Designing a minibinder against an ATP-binding cassette domain-containing protein

Target, an ATP-binding cassette domain-containing protein: MLHDTAPAVRLDAVEVAYGAASAVGPVTGIFERGQLHAIVGPNGAGKSSLLGALAGHLPAAGCITIASDLRDRIGWLPQRTQIDRSFPIQVDDFAALGLWPRIGAFGAVGVPHRRAIDGALTRLGLQGLQRRLIGELSTGQFQRLLFARLCLQDARLLLLDEPFTALDERTATDMLALLHEWQREGRTVIAVLHEHAVVHDHFTNMLLLARQPMAWGAPAEALTADAWQHAQACMASHQRMAEVAA

Starting binder: SAVEEFLREARRLSREGEWDELTDATYRGVKELKAAVDFVEENDSDDEDVEEYLAALARAVDKAVDLFFAQ

Here is the predicted structure of the unmutated complex.
């Protein structure tokens, strides 16, 4: 497979703000193709805001450049706690949203679309739940459904916001195996994580945030106890500065 | 086009916080999409115009669901 040597994502002084209050930035750097990238930081560090800006769901100052071959190939997994599951959609229809854009002129899956949807649901342990509304699922079942939709999207840049939170060990292991499979296929993953052991054991690059970049590189160098303590101290300083300015 | 108007309306409803209306519009879009997919599968159609419409509708519905999730 021929790979473009340009990064998957380039950031130039990217800043996300809510009104006058900056959530994160400025951020300058790159996310290389074909790697598992983690974004790590204390609560309030701007991790989800940065990821949302990369996904195109939040406005941002500065420049976000996504490689041209990836712009229409982004898979988005929001935080489960941010999702209002009262939306009246069946499990199979929700999963199918990942597949339906690929049917026909875009090189449709060679297997009938019903079998592909059922296959993804079965792979994620949701066999027999096709007709349930997404609001009827347990927290763990809904997370599995979100991953089933991502599998069906066949996206090349995956933006995952806390994808392992509140998952049992077997489900987390299965999802990590899927991320590694995606990496072997040349896909790029950027995930917001709070599980430091997962970052150390499974990710090749990471960005440590405390409303600004604190470290960016391999986890062994960027996610040390000292770097983490420094990031926490920086967050405390930001809170004191915000309180004084108010 | 009708697909572009659907997406424009979904974005407007999201900006205005009209979540019940956004839910109703998106649900109607999902039902239309499902019916269209079922028609194509049942008739083993490979009409390029139908496939382009289906793909465009599917992307618009998916974006509308993402807007709902981003609230």
């Amino acid at each position: 497979m021929l790979h473009d040597t340009a990064p998957a994502v380039r950031l130039d002084a990217v800043e996300v703000a809510y009104g006058a209050a900056s959530a994160v930035g400025p951020v300058t750097g790159i996310f290389e193709r074909g790697q598992l990238h983690a974004i790590v930081g204390p609560n309030g560090a701007g991790k989800s805001s940065l990821l949302g800006a990369l996904a195109g769901h939040l406005p941002a100052a500065g420049c976000i450049t996504i490689a041209s071959d990836l712009r229409d190939r982004i898979g988005w997994l929001p935080q489960r706690t941010q999702i209002d599951r009262s939306f009246p959609i069946q499990v199979d229809d929700f999963a199918a949203l990942g597949l339906w854009p690929r049917i026909g002129a875009f090189g449709a899956v060679g297997v009938p679309h019903r079998r592909a949807i059922d296959g993804a649901l079965t792979r994620l342990g949701l066999q027999g739940l096709q007709r349930r509304l997404i609001g009827e699922l347990s927290t763990g079942q809904f997370q599995r459904l979100l991953f089933a939709r991502l599998c069906l999207q066949d996206a090349r840049l995956l933006l995952l916001d806390e994808p392992f939170t509140a998952l049992d060990e077997r489900t987390a292991t299965d999802m990590l195996a899927l991320l590694h499979e995606w990496q072997r296929e040349g896909r790029t993953v950027i995930a917001v994580l709070h599980e430091h052991a997962v970052v150390h054991d499974h990710f090749t690059n990471m960005l440590l945030l405390a409303r600004q970049p604190m470290a960016w590189g391999a986890p062994a160098e960027a996610l040390t106890a000292d770097a983490w303590q420094h990031a926490q101290a920086c967050m405390a300083s930001h809170q004191r500065m915000a309180e004084v300015a108010a | 086009s009708a697909v572009e108007e659907f997406l424009r309306e979904a974005r407007r409803l999201s900006r205005e916080g009209e979540w019940d209306e956004l839910t109703d519009a998106t649900y109607r879009g999902v039902k239309e999409l499902k019916a269209a997919v079922d028609f194509v599968e049942e008739n083993d159609s490979d009409d390029e115009d139908v496939e382009e419409y289906l793909a465009a509708l599917a992307r618009a519905v998916d974006k509308a669901v993402d807007l709902f999730f981003a609230q």

All structures and binding effects here are computed rather than measured, so they may be mistaken.

1. What happens when the starting binder, the first reference, takes Lys34 to His and Val37 to Ser? The variant ranks lower. In the reference, both helix 2 residues rest against the target's Trp100, and Lys34 forms a salt bridge with target Asp93. The variant cannot be placed reliably, but a mostly neutral histidine and a small polar serine probably give up both the charge pairing and some nonpolar contact.

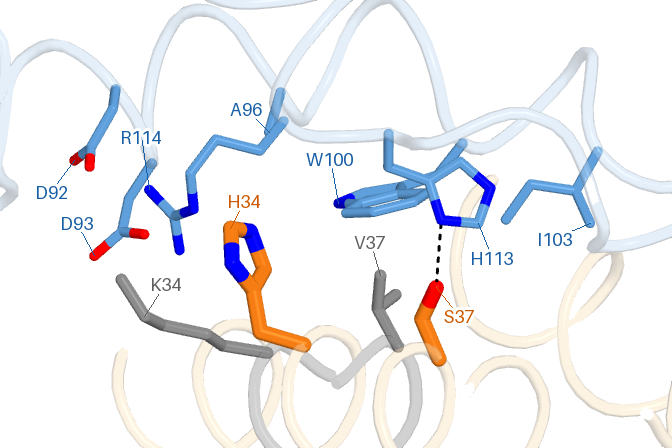
Lys34 to His and Val37 to Ser near target Asp93, Trp100 and His113, with old side chains gray, new ones orange and target residues blue. Dashes in these pictures mark polar contacts in a single prediction; the text follows the consensus of the predictions, so the two can differ.

2. How does the binder fare with Asp38 to Thr, Val61 to Asn and Phe68 to Val? It ranks far lower, and its position on the target is uncertain. Asp38 and Val61 only graze the target in the reference, whereas Phe68, on helix 3, lies against target Asp84 and Phe87. Losing that ring may matter, as may putting a polar asparagine near target Leu97, but the effects cannot be separated.

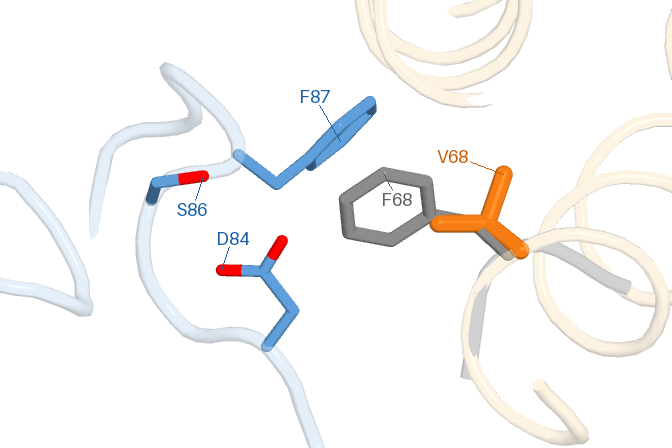
Phe68 to Val, overlaid on the reference pose, with target Asp84, Ser86 and Phe87.

3. What about Lys34 to Gly with Asp62 to Tyr? This pair is expected to hurt. It removes the binder's side of the salt bridges from Lys34 to target Asp93 and from Asp62 to target Arg149. Glycine may also loosen helix 2, though there is no dependable model of the new complex to check.

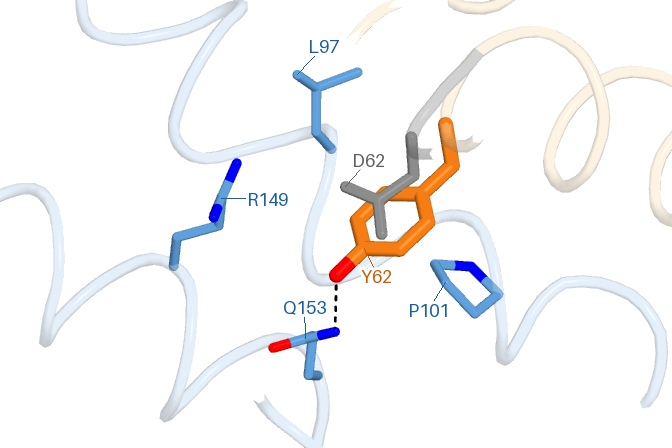
Asp62 to Tyr among target Leu97, Pro101, Arg149 and Gln153.

4. Do Val65 to Trp and Phe68 to Trp change the ranking? It stays about the same, and the reference is kept. On helix 3, Trp65 retains valine's contacts with target Phe87 and Leu97 and adds Phe94, while Trp68 holds target Asp84 but loses Phe87. The gain and loss may offset each other.

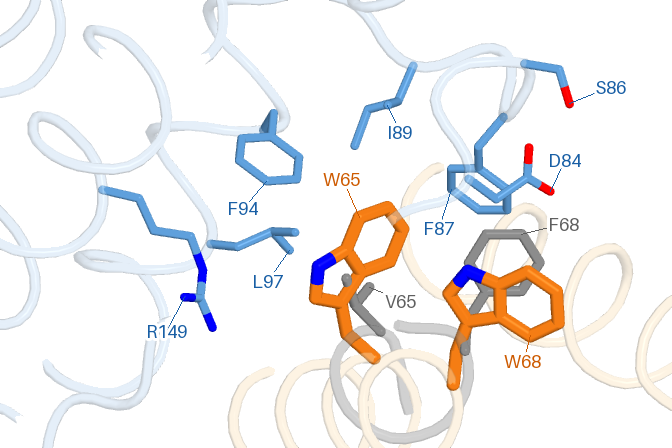
Val65 to Trp and Phe68 to Trp with target Asp84, Phe87, Phe94 and Leu97.

5. What comes of Ala55 to Arg and Asp62 to Glu, both on helix 3? The variant ranks higher and becomes the reference. The binder shifts, and the longer Glu62 pairs with target Arg102 in place of Arg149 while leaning on Leu97 and Pro101. Arg55 only brushes the target around Pro101 and Ile103. Either edit, or the shift itself, could be responsible.

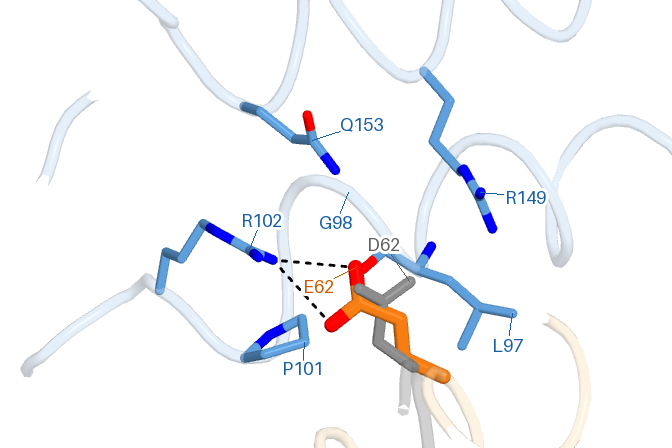
Asp62 to Glu with target Leu97, Pro101, Arg102 and Arg149.

6. What does Leu33 to Gln do on its own? It is expected to hurt badly. Leu33, on binder helix 2, sits against target Trp100 in the starting complex, and the variant has no trustworthy placement. A polar amide is probably a poor substitute for leucine beside that broad aromatic ring.

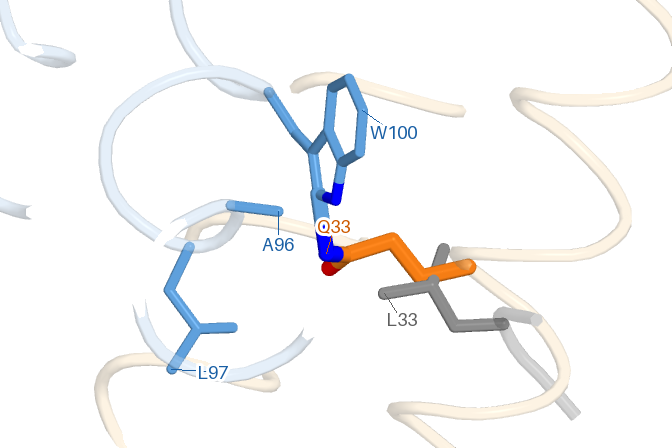
Leu33 to Gln beside target Ala96, Leu97 and Trp100.

7. How do Phe68 to Arg, Phe69 to Ala and Gln71 to Arg fare at the binder's C-terminal end? Together they rank far lower. In the reference, Phe68 meets target Ile83, Phe69 fills a largely nonpolar pocket that includes target Pro78, Phe94, Phe142 and Leu146, and Gln71 makes little contact. No reliable pose emerges, but emptying the pocket and adding charge beside it is a plausible cause.

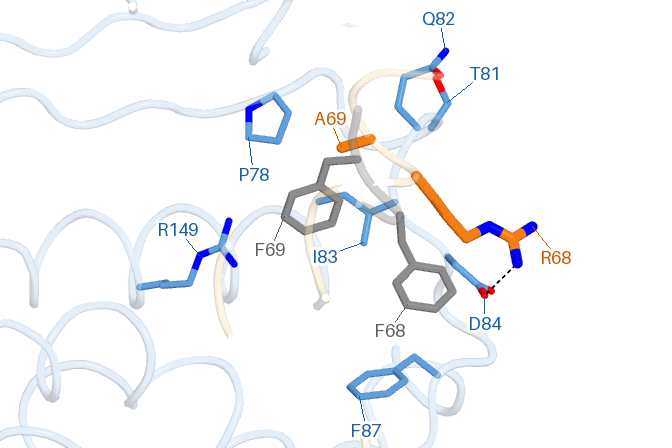
Phe69 to Ala and Phe68 to Arg with target Pro78, Thr81, Ile83 and Phe87.

8. Where does a variant with Ala58 to Val, Arg59 to Leu and Phe69 to Thr land? It ranks far lower, with its binding mode unresolved. Threonine is probably too small and polar for the pocket that Phe69 occupies. However, Ala58 lies against target Trp100 and Pro101, and Arg59 against Pro101, so those edits may contribute too.

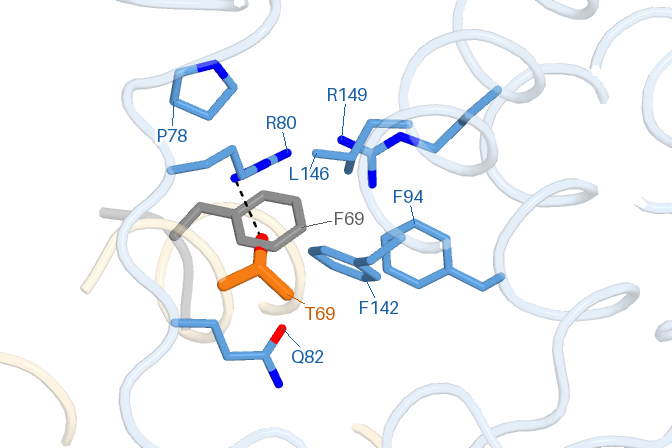
Phe69 to Thr with target Pro78, Phe94, Phe142 and Leu146.

9. And Phe69 to Leu alone? This edit is expected to help greatly, and the variant becomes the reference. Leu69 keeps target Pro78, Phe142 and Leu146 but touches less of the pocket, so its own contacts do not explain the gain. A smaller, still nonpolar side chain may let the helices settle differently: binder Val30 now reaches target Leu97, and binder Asp66 and Ala70 reach target Trp76.

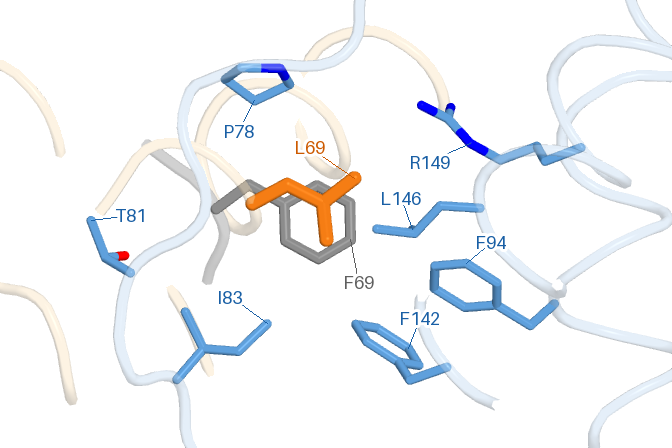
Phe69 to Leu with target Pro78, Ile83, Phe142 and Leu146.

10. What follows from Glu51 to Leu, Glu62 to Asp and Phe68 to Leu? The variant ranks higher, and all three edits pass into the reference. Back as aspartate, binder residue 62 trades target Arg102 for a salt bridge and a backbone hydrogen bond with Arg149, and still bonds to Gln153. Leu68 keeps target Ile83 but leaves Phe87. Leu51 lightly meets target Ile103 and Val109, a nonpolar patch, whereas glutamate has no steady partner. No single edit can take the credit.

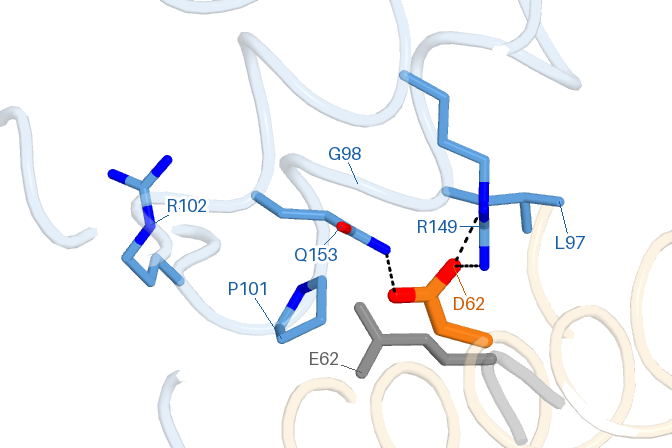
Glu62 to Asp with target Leu97, Arg102, Arg149 and Gln153.

11. What is the effect of Arg55 to Met with Ala58 to Tyr? The pair is expected to hurt severely. Met55 stays beside target Ile103 but loses arginine's hydrogen bond to that residue's backbone, along with its contact with Pro101. Tyr58 spreads over target Ala96, Leu97, Trp100 and Ile103, while binder Tyr27, Val30 and Leu33 lose contacts. The ring may be wedging helix 2 away.

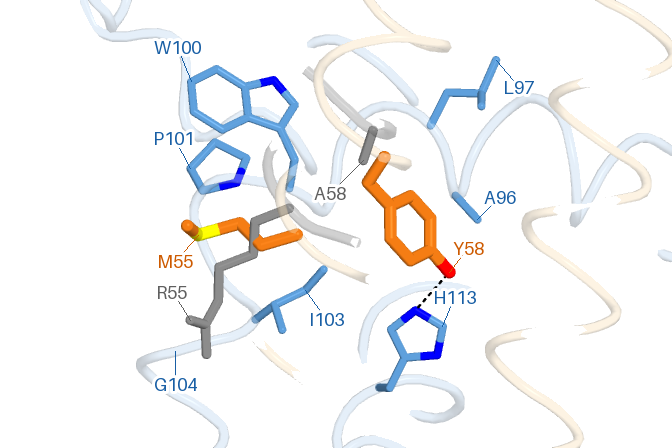
Ala58 to Tyr and Arg55 to Met with target Leu97, Trp100, Pro101 and Ile103.

12. How do Asp62 to Thr, Leu69 to Asn and Ala70 to Ile compare with the reference? They rank lower. The binder shifts, and Thr62 keeps target Leu97 but loses the bonds to Arg149 and Gln153. Asn69 leaves target Thr81, Ile83 and Leu146 for Ile134, and Ile70 makes only glancing contacts. Losing both a charge pair and a nonpolar anchor is the likely cost.

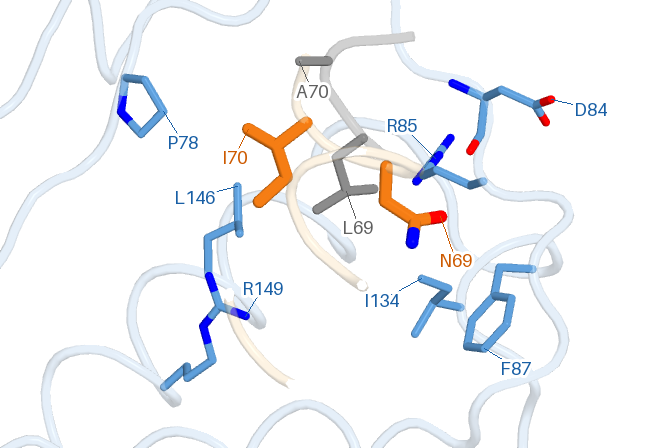
Leu69 to Asn and Ala70 to Ile near target Pro78, Ile134 and Leu146, with the old binder overlaid on the new pose.

13. What does Ala58 to Trp do by itself? It ranks lower. Alanine tucks against target Trp100 and Pro101, whereas tryptophan loses Pro101, covers more surface and hydrogen bonds to the backbone of target Ala96 and Leu97. The binder moves, and its Thr23, Tyr27 and Val30 lose contacts, which seems to outweigh the local gains.

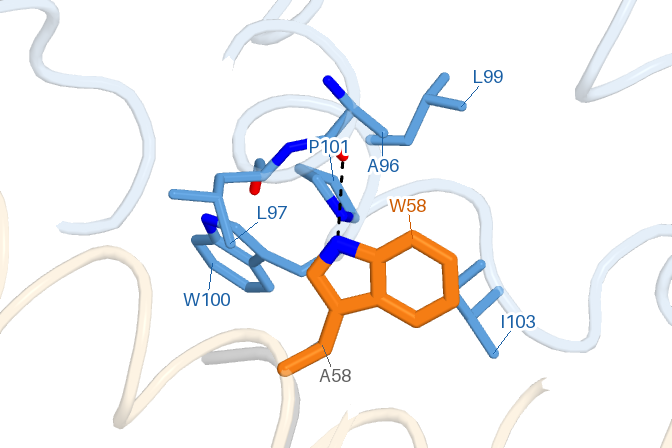
Ala58 to Trp with target Ala96, Leu97, Trp100 and Pro101.

14. What about Ala70 to Arg, at the end of helix 3? The edit is expected to hurt. Arg70 lies along target Trp76 and Pro78, where alanine touches target His57. Elsewhere, binder Tyr27 parts from target Ile89 and binder Val30 from target Leu97, but other contacts form, so the cause is unclear.

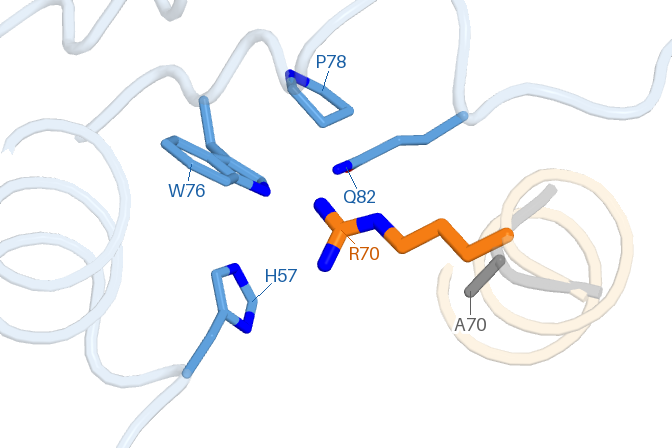
Ala70 to Arg near target His57, Trp76 and Pro78, with the old binder overlaid on the new pose.

15. How does Ala58 to Phe fare? It ranks far lower. Phe58 meets the same target residues as Tyr58, and binder Tyr27, Val30 and Leu33 again part from target Ile89, Leu97 and Trp100, respectively. This suggests that a ring here is enough to disturb helix 2. Size alone does not set the penalty, since the larger tryptophan costs less, perhaps thanks to its hydrogen bonds.

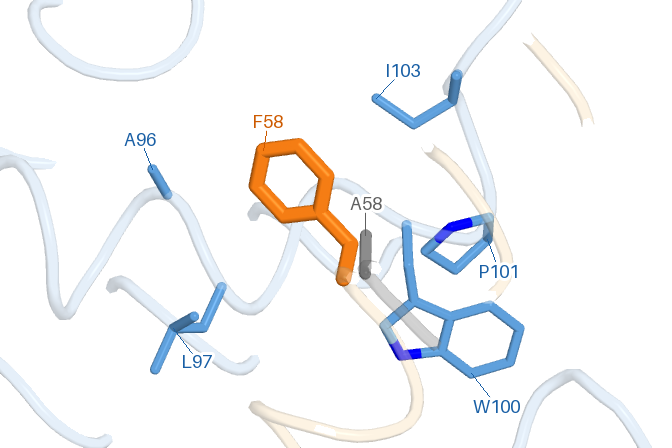
Ala58 to Phe with target Ala96, Leu97, Trp100 and Ile103.

The best design overall is variant 10, which ranks far higher than the start and has a confidently predicted interface. It carries Glu51 to Leu, Ala55 to Arg, Phe68 to Leu and Phe69 to Leu.

Final binder: SAVEEFLREARRLSREGEWDELTDATYRGVKELKAAVDFVEENDSDDEDVLEYLRALARAVDKAVDLLLAQ

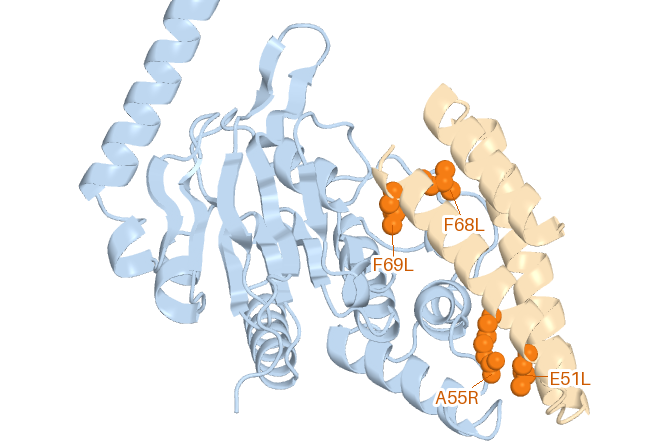
The final complex, with the target pale blue, the binder pale orange and side chains that differ from the start as orange spheres.

What does this target want from a binder? The predictions favor a nonpolar face across helices 2 and 3, supported by salt bridges. The clearest preferences are leucine over phenylalanine at binder position 69, beside target Ile83 and Leu146, leucine at 33 against target Trp100, and a small alanine at 58. Combined edits give less direct support to Lys34 opposite target Asp93, an acidic residue at 62 near target Arg149 or Arg102, Arg55 at the backbone of target Ile103, and nonpolar residues such as Val37 and Leu68. The predictions disfavor polar side chains at 33 or 69, arginine at 70, and aromatic rings at 58, which gain local contacts at the apparent expense of helix 2.